Designing a minibinder against a Cryptosporidium trafficking protein

A phenylalanine on a surface loop marks this site on the trafficking protein particle complex subunit 2-like protein of Cryptosporidium. A 92-residue minibinder meets it with a helix and several strands. All structures and effects described here come from computation, with nothing measured by experiment.

Target sequence: MIQVVCISIVDRSNQPLFFRTLENESLDSLHFAVYSALDIIERKASGDAMEGSLDPYLGYLGPAISLSYEYEIYGFLSFSHVKIIVVLQDHPENEIELRNFFHNVYKAYVDSICNPFLLRTIETPKLIGKIDRLISSAREVNIHIDKGQS

Starting binder: SEQEKLLKRVFKEIQEALDDPNGRVIEFMDGDATILAIIDEDDNAKAYKLSSSGVQPLSAEEFLEKAKNNGIDMDDPDIQLIKEKGVKYDDQ

Folding the sequences together gives this model.
Amino acid sequence: MIQVVCISIVDRSNQPLFFRTLENESLDSLHFAVYSALDIIERKASGDAMEGSLDPYLGYLGPAISLSYEYEIYGFLSFSHVKIIVVLQDHPENEIELRNFFHNVYKAYVDSICNPFLLRTIETPKLIGKIDRLISSAREVNIHIDKGQS
Amino acid sequence: SEQEKLLKRVFKEIQEALDDPNGRVIEFMDGDATILAIIDEDDNAKAYKLSSSGVQPLSAEEFLEKAKNNGIDMDDPDIQLIKEKGVKYDDQ
């Protein structure tokens, strides 16, 4: 089960491309969590750290502590330096499914930017709809009894 | 190793393209693999597939087929550039 609190997509320059929150958490707390994650991602993206990695999924980046709750931050860095930050309610029970969630979010993002002149604004109803469906499926689909071979 | 050298070259080429105002990178997923086209300031393109099995150079035809099959806008000027110029030959 993957319970998404917040998802953020930013470009190479950390300009926001997409932001969606699913909890009544303070926006200031969530923005701080995202800024902390971006700093960690940029340190990992230094040339030496990236030379051995073929996997855009960065994994766990650390906790985000609000007033009375500890969220868990996970990250993704594409080869063209698009960053996806996902703030979770708790650690995922199956990290493989979280990795697949990031891949599907990235695919939805890429599908939304097929024209370079439209890269400036990607928060379209279509992209919001795709990401909301992915988030909802991630909450429901984690049938942890068996991994579903078919 | 040869795969390590190729991977280092690909990362350098990506960084150079991103740092240059005339450089571009096209990136999309094909299944679990990442497909890249890296276009330098002289409009020379290279294409790669990155997966758990390593880094694989692609021909222009292979790249374009994967782009079409994955919903990339085939009228994009950078896609058209690759159709017209192909990918950069090895320096040999």
């Amino acid at each position: 089960m993957i319970q998404v609190v917040c998802i953020s997509i930013v470009d190479r320059s950390n300009q926001p491309l997409f932001f969606r929150t699913l909890e009544n958490e303070s926006l200031d707390s969530l923005h701080f969590a995202v800024y902390s994650a971006l700093d960690i991602i940029e340190r990992k993206a230094s040339g030496d750290a990236m030379e051995g990695s073929l996997d855009p999924y960065l994994g766990y980046l650390g906790p985000a502590i609000s007033l009375s709750y500890e969220y868990e931050i996970y990250g993704f860095l594409s080869f063209s330096h698009v960053k996806i930050i996902v703030v979770l309610q708790d650690h995922p029970e199956n990290e493989i499914e979280l990795r697949n969630f990031f891949h599907n979010v990235y695919k939805a993002y890429v599908d939304s930017i097929c024209n370079p002149f439209l890269l400036r604004t990607i928060e379209t109803p279509k992209l919001i709809g795709k990401i909301d469906r992915l988030i909802s499926s991630a909450r429901e689909v984690n049938i942890h009894i068996d991994k579903g071979q078919s | 190793s040869e795969q390590e050298k190729l991977l280092k070259r690909v990362f350098k080429e990506i960084q150079e393209a991103l740092d240059d105002p005339n450089g571009r990178v096209i990136e999309f997923m094909d299944g679990d693999a990442t497909i890249l086209a890296i276009i330098d300031e002289d409009d020379n393109a290279k294409a790669y597939k990155l997966s758990s099995s390593g880094v694989q150079p692609l021909s222009a035809e292979e790249f374009l087929e994967k782009a079409k099959n994955n919903g990339i806008d085939m009228d994009d000027p950078d896609i058209q550039l690759i159709k017209e110029k192909g990918v950069k030959y090895d320096d040999q």

The phenylalanine is target F79, and around it sit binder F11 and I14 from the first helix and E27, T34, L36 and L50 from the strands. Every mutation is in the binder, and each variant is compared with the parent sequence, meaning the best design up to that point.

Round 1 makes K12->R and Q15->E in the first helix, and the variant is predicted to bind tighter. Binder position 12 has no lasting target contact either way. Position 15 grazes target R12 before and after, so a negative charge there plausibly helps. Elsewhere, binder D32 gains a salt bridge to target R99. Both mutations are carried forward.

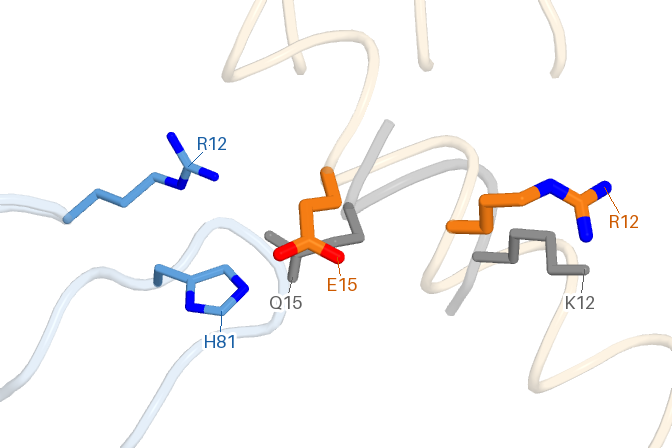
Q15->E and K12->R with target R12 and H81, showing old side chains in gray, new ones in orange and target residues in blue. Only one of the repeated predictions is pictured each time, with dashes for its possible hydrogen bonds; the text follows the consensus of the predictions, so the two can differ.

With T34->V and L50->V in round 2, the binder is expected to bind less avidly. On the second strand, V34 keeps target F79 and adds P56; on the third, V50 still touches target L54 and F79. The bridge to target R99 goes, but the local packing offers no clear explanation.

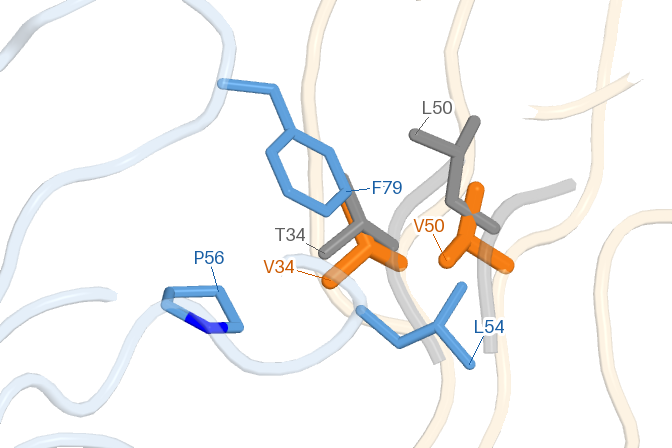
L50->V and T34->V with target L54, P56 and F79.

In round 3, the predicted effect of L18->T is much weaker binding. This first-helix leucine rests against target R12 and S80, whereas threonine reaches only S80. Binder V25 also loses target S80, and the bridge to target R99 opens. A short polar side chain probably leaves this corner underfilled.

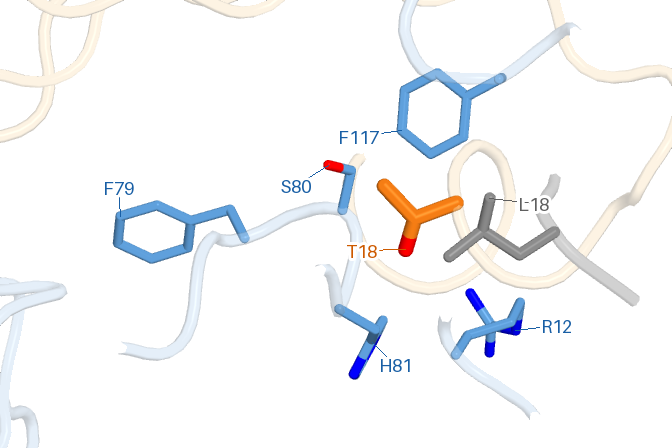
L18->T with target R12, F79, S80, H81 and F117.

Round 4 tries E27->M with D76->M, and modelled binding drops sharply. From the first strand, E27 hydrogen-bonds to target S78, S80 and Y106 and to the backbone of F79 and S80, while binder D76, in a loop, only brushes target C114. The variant cannot be placed reliably on the target. Losing the glutamate's network is the likelier cause, though the mutations come together.

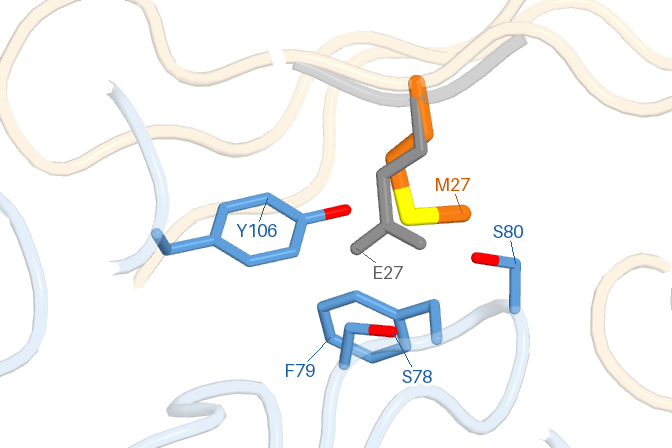
E27->M, overlaid on the parent's pose, with target S78, F79, S80 and Y106.

Round 5, L7->T with I14->F in the first helix, is a computed regression from the parent sequence. Threonine gives up the leucine's contact with target L54, while F14 keeps target F79 and adds S80. Binder E27 loses its hydrogen bond to target S78, and binder V25 and D32 lose their partners too. Either lost hydrophobic contact or crowding by the ring could be responsible.

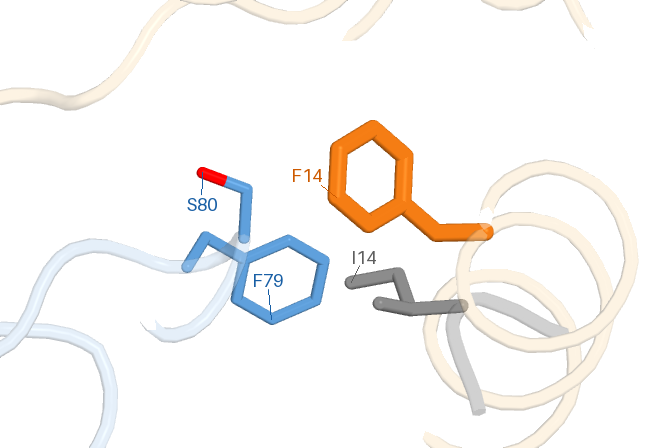
I14->F with target F79 and S80.

The round 6 variant, E15->W with L50->Y, is predicted to bind far more weakly. In the parent, E15 lies near target R12 and L50 sits against target L54 and F79; the variant has no dependable binding mode. Removing the charge and forcing in large rings are both plausible causes.

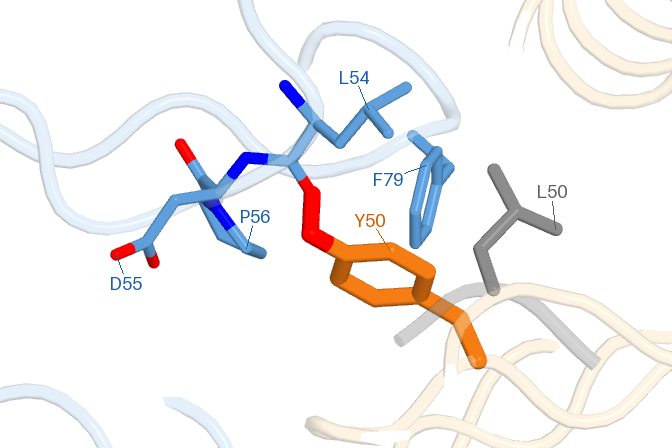
L50->Y with target L54, D55, P56 and F79.

With V55->M in round 7, the binder is expected to hold the target less well. The valine, on the fourth strand, skims target L54, and methionine makes no lasting contact. Binder E4 also comes close to target E51, a pairing of like charges that may add to the cost.

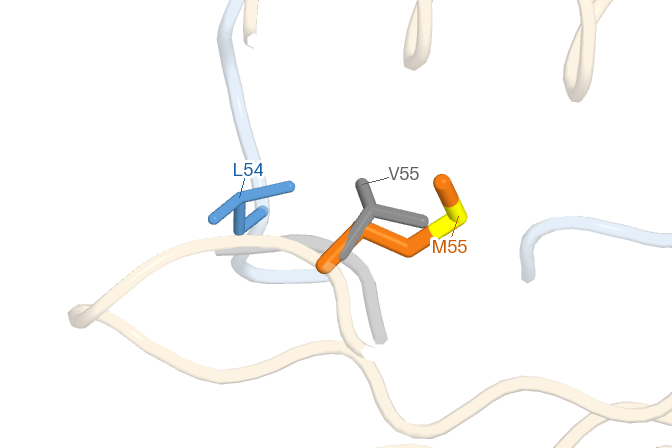
V55->M with target L54.

In round 8, the computed effect of E15->Q is weaker binding. Glutamine grazes target R12 and H81, but has no charge to offer the arginine. Because this reversal leaves K12->R in place, it shows that the glutamate contributes in its own right, probably through electrostatic attraction.

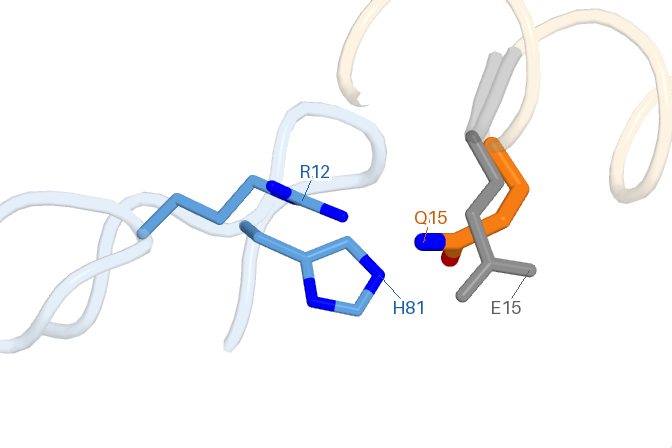
E15->Q with target R12 and H81.

Round 9 tries D19->W, and predicted binding falls steeply. This first-helix aspartate forms a salt bridge with target R12, and with tryptophan no convincing complex emerges. Like the previous round, this suggests that the arginine favors acidic neighbors, although the ring's bulk may also matter.

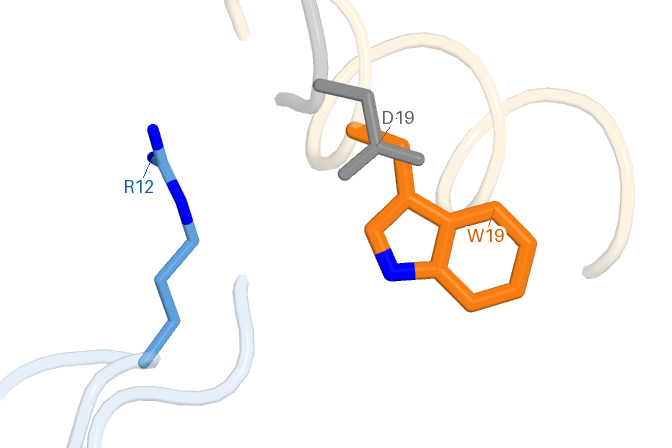
D19->W with target R12.

Round 10, I14->L with T34->V, is a modelled step back. L14 retains the contact with target F79, and V34 again adds target P56 while the bridge to target R99 disappears. Valine at 34 is now common to two setbacks, which makes it suspect, but neither tests it alone.

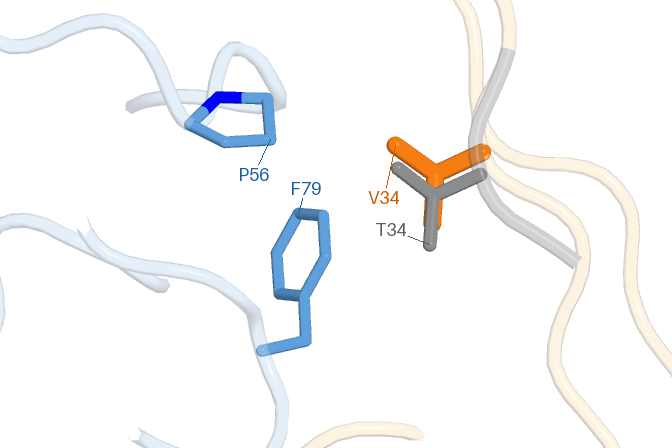
T34->V with target P56 and F79.

The E27->L variant of round 11 is predicted to bind far more weakly. Leucine cannot accept the hydrogen bonds that glutamate takes from the target's hydroxyls and loop backbone, and the binder finds no reliable placement. Here the mutation stands alone, so the loss belongs to position 27.

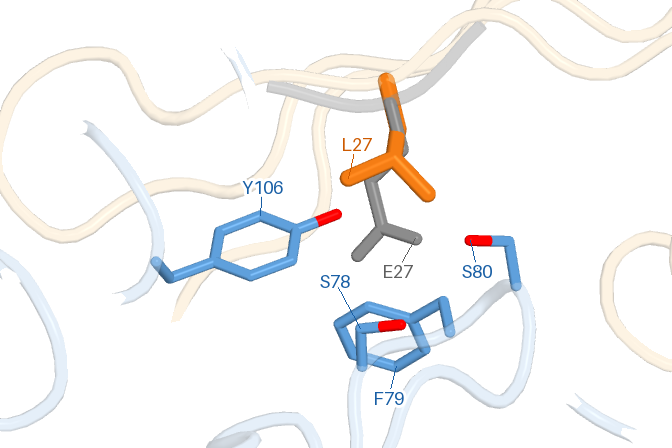
E27->L, overlaid on the parent's pose, with target S78, F79, S80 and Y106.

With E27->H and T34->M in round 12, the binder is expected to bind much less avidly. The complex is too uncertain to show new contacts. Histidine can hydrogen-bond, but presumably cannot replace a carboxylate among so many donors, and methionine may be too long for the threonine's place against target F79.

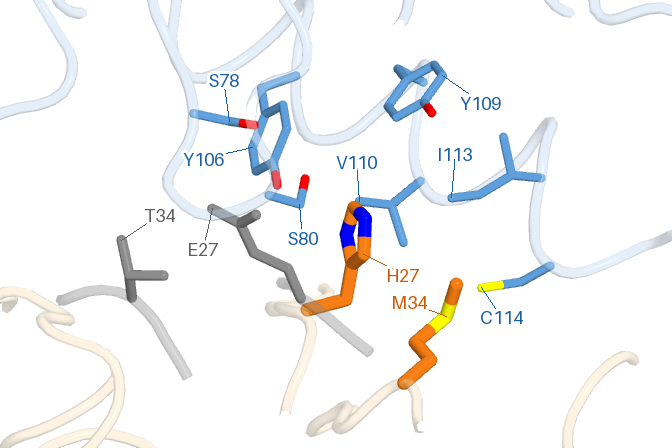
E27->H and T34->M with target S78, S80, Y106, Y109, V110, I113 and C114.

In round 13, the predicted effect of F11->R is stronger binding. The phenylalanine lies against target F79. Arginine preserves that contact, leans on target E51 and hydrogen-bonds to the backbone of target E51 and S53. Its aliphatic stem seems to stand in for the ring while its tip reaches the loop's carbonyls. R11 joins the parent sequence.

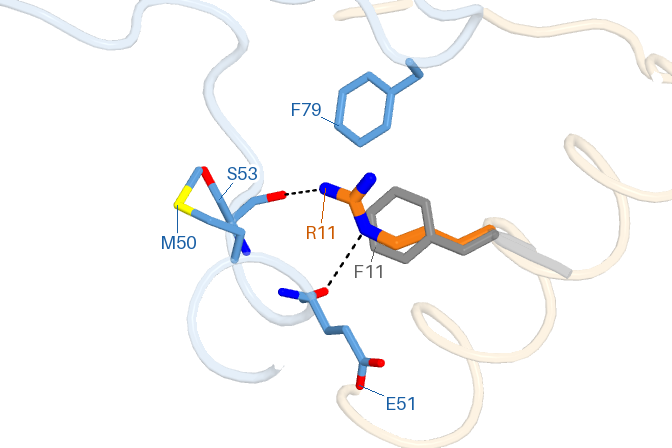
F11->R with target M50, E51, S53 and F79.

Round 14 tries L36->I, and modelled binding holds steady. On the second strand, leucine sits against target F79, which isoleucine only brushes. The looser contact appears tolerable but brings no gain, so L36 stays.

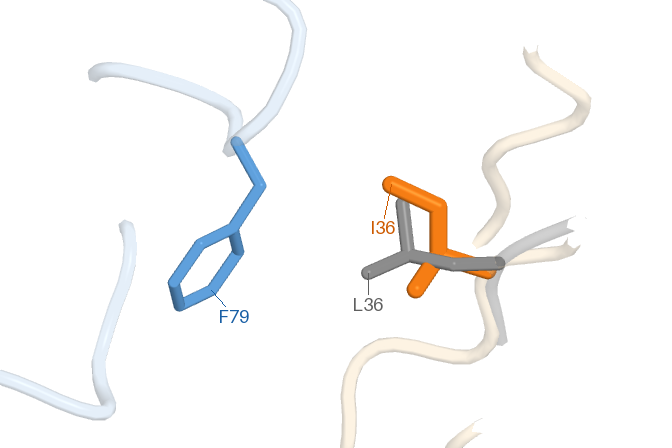
L36->I with target F79.

Round 15, S51->V, brings essentially no computed change. Both side chains merely graze target L54 from a binder loop, probably too lightly for added hydrophobicity to count. The serine is retained.

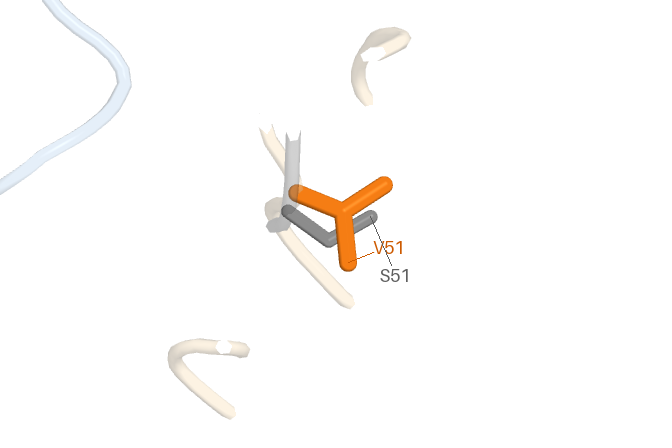
S51->V, with no target residue near enough to draw.

The round 16 variant, T34->S with D73->P, is predicted to bind tighter. Serine keeps the threonine's contact with target F79. The loop aspartate, which touches target C114 in the starting model, has no stable contact in the parent, and proline settles against that cysteine. A stiffer, less polar loop may explain the gain, but neither mutation is isolated. Both are carried forward.

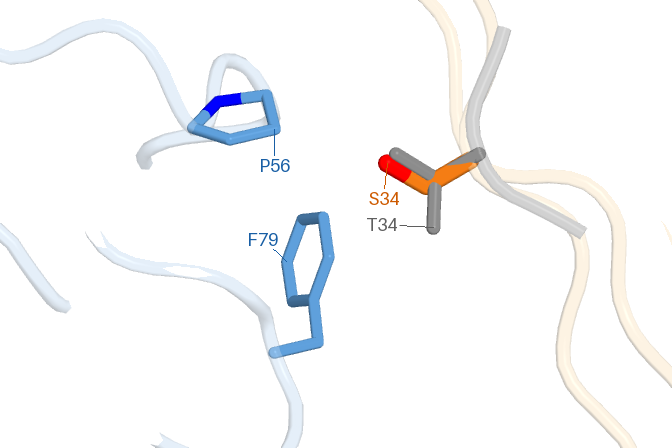
T34->S with target P56 and F79.

With E41->K in round 17, the binder is expected to bind much as before. This loop position has no persistent target contact with either charge. A backbone hydrogen bond between binder N70 and target K107 is lost at no evident cost, and the mutation is not kept.

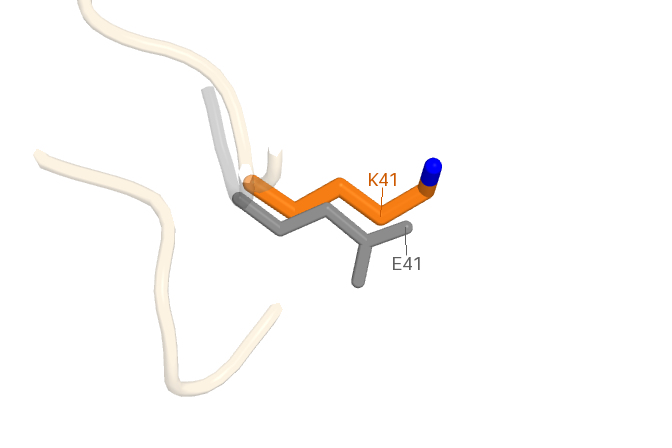
E41->K, with no target residue near enough to draw.

The best design is therefore that of round 16, carrying F11->R, K12->R, Q15->E, T34->S and D73->P. It is predicted to bind far better than the starting binder, with a confidently modelled interface.

Final binder: SEQEKLLKRVRREIEEALDDPNGRVIEFMDGDASILAIIDEDDNAKAYKLSSSGVQPLSAEEFLEKAKNNGIPMDDPDIQLIKEKGVKYDDQ

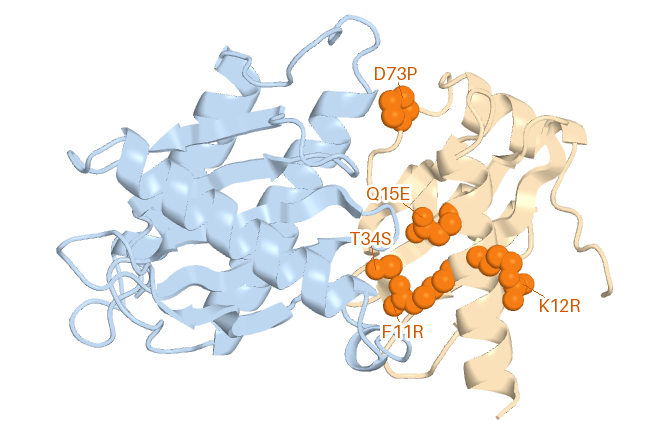
The final complex, with the target in pale blue, the binder in pale orange and side chains that differ from the start as orange spheres.

The predictions favor a binder that surrounds target F79 while satisfying the polar groups beside it. Glutamate at binder position 27 is central, hydrogen-bonding to target S78, S80 and the loop backbone. Binder I14, L36 and L50 supply aliphatic packing around the ring, alongside a small hydroxyl residue at 34, and arginine at 11 adds hydrogen bonds to the backbone of target M50, E51 and S53. Target R12 is best met by acids at 15 and 19, both salt-bridged to it in the final model, with leucine at 18. At the edges, binder L7 covers target L54, binder M29 meets target H103 and Y106, and binder P73 rests on target C114.

The predictions argue against replacing the acids at 15, 19 or 27, shortening L18 to threonine, or putting methionine at 55. Less certainly, because they appear only in paired mutations, they disfavor aromatic rings at 14 and 50 and nonpolar residues at 34. The substitutions tried at loop positions 41 and 51 offer no predicted gain.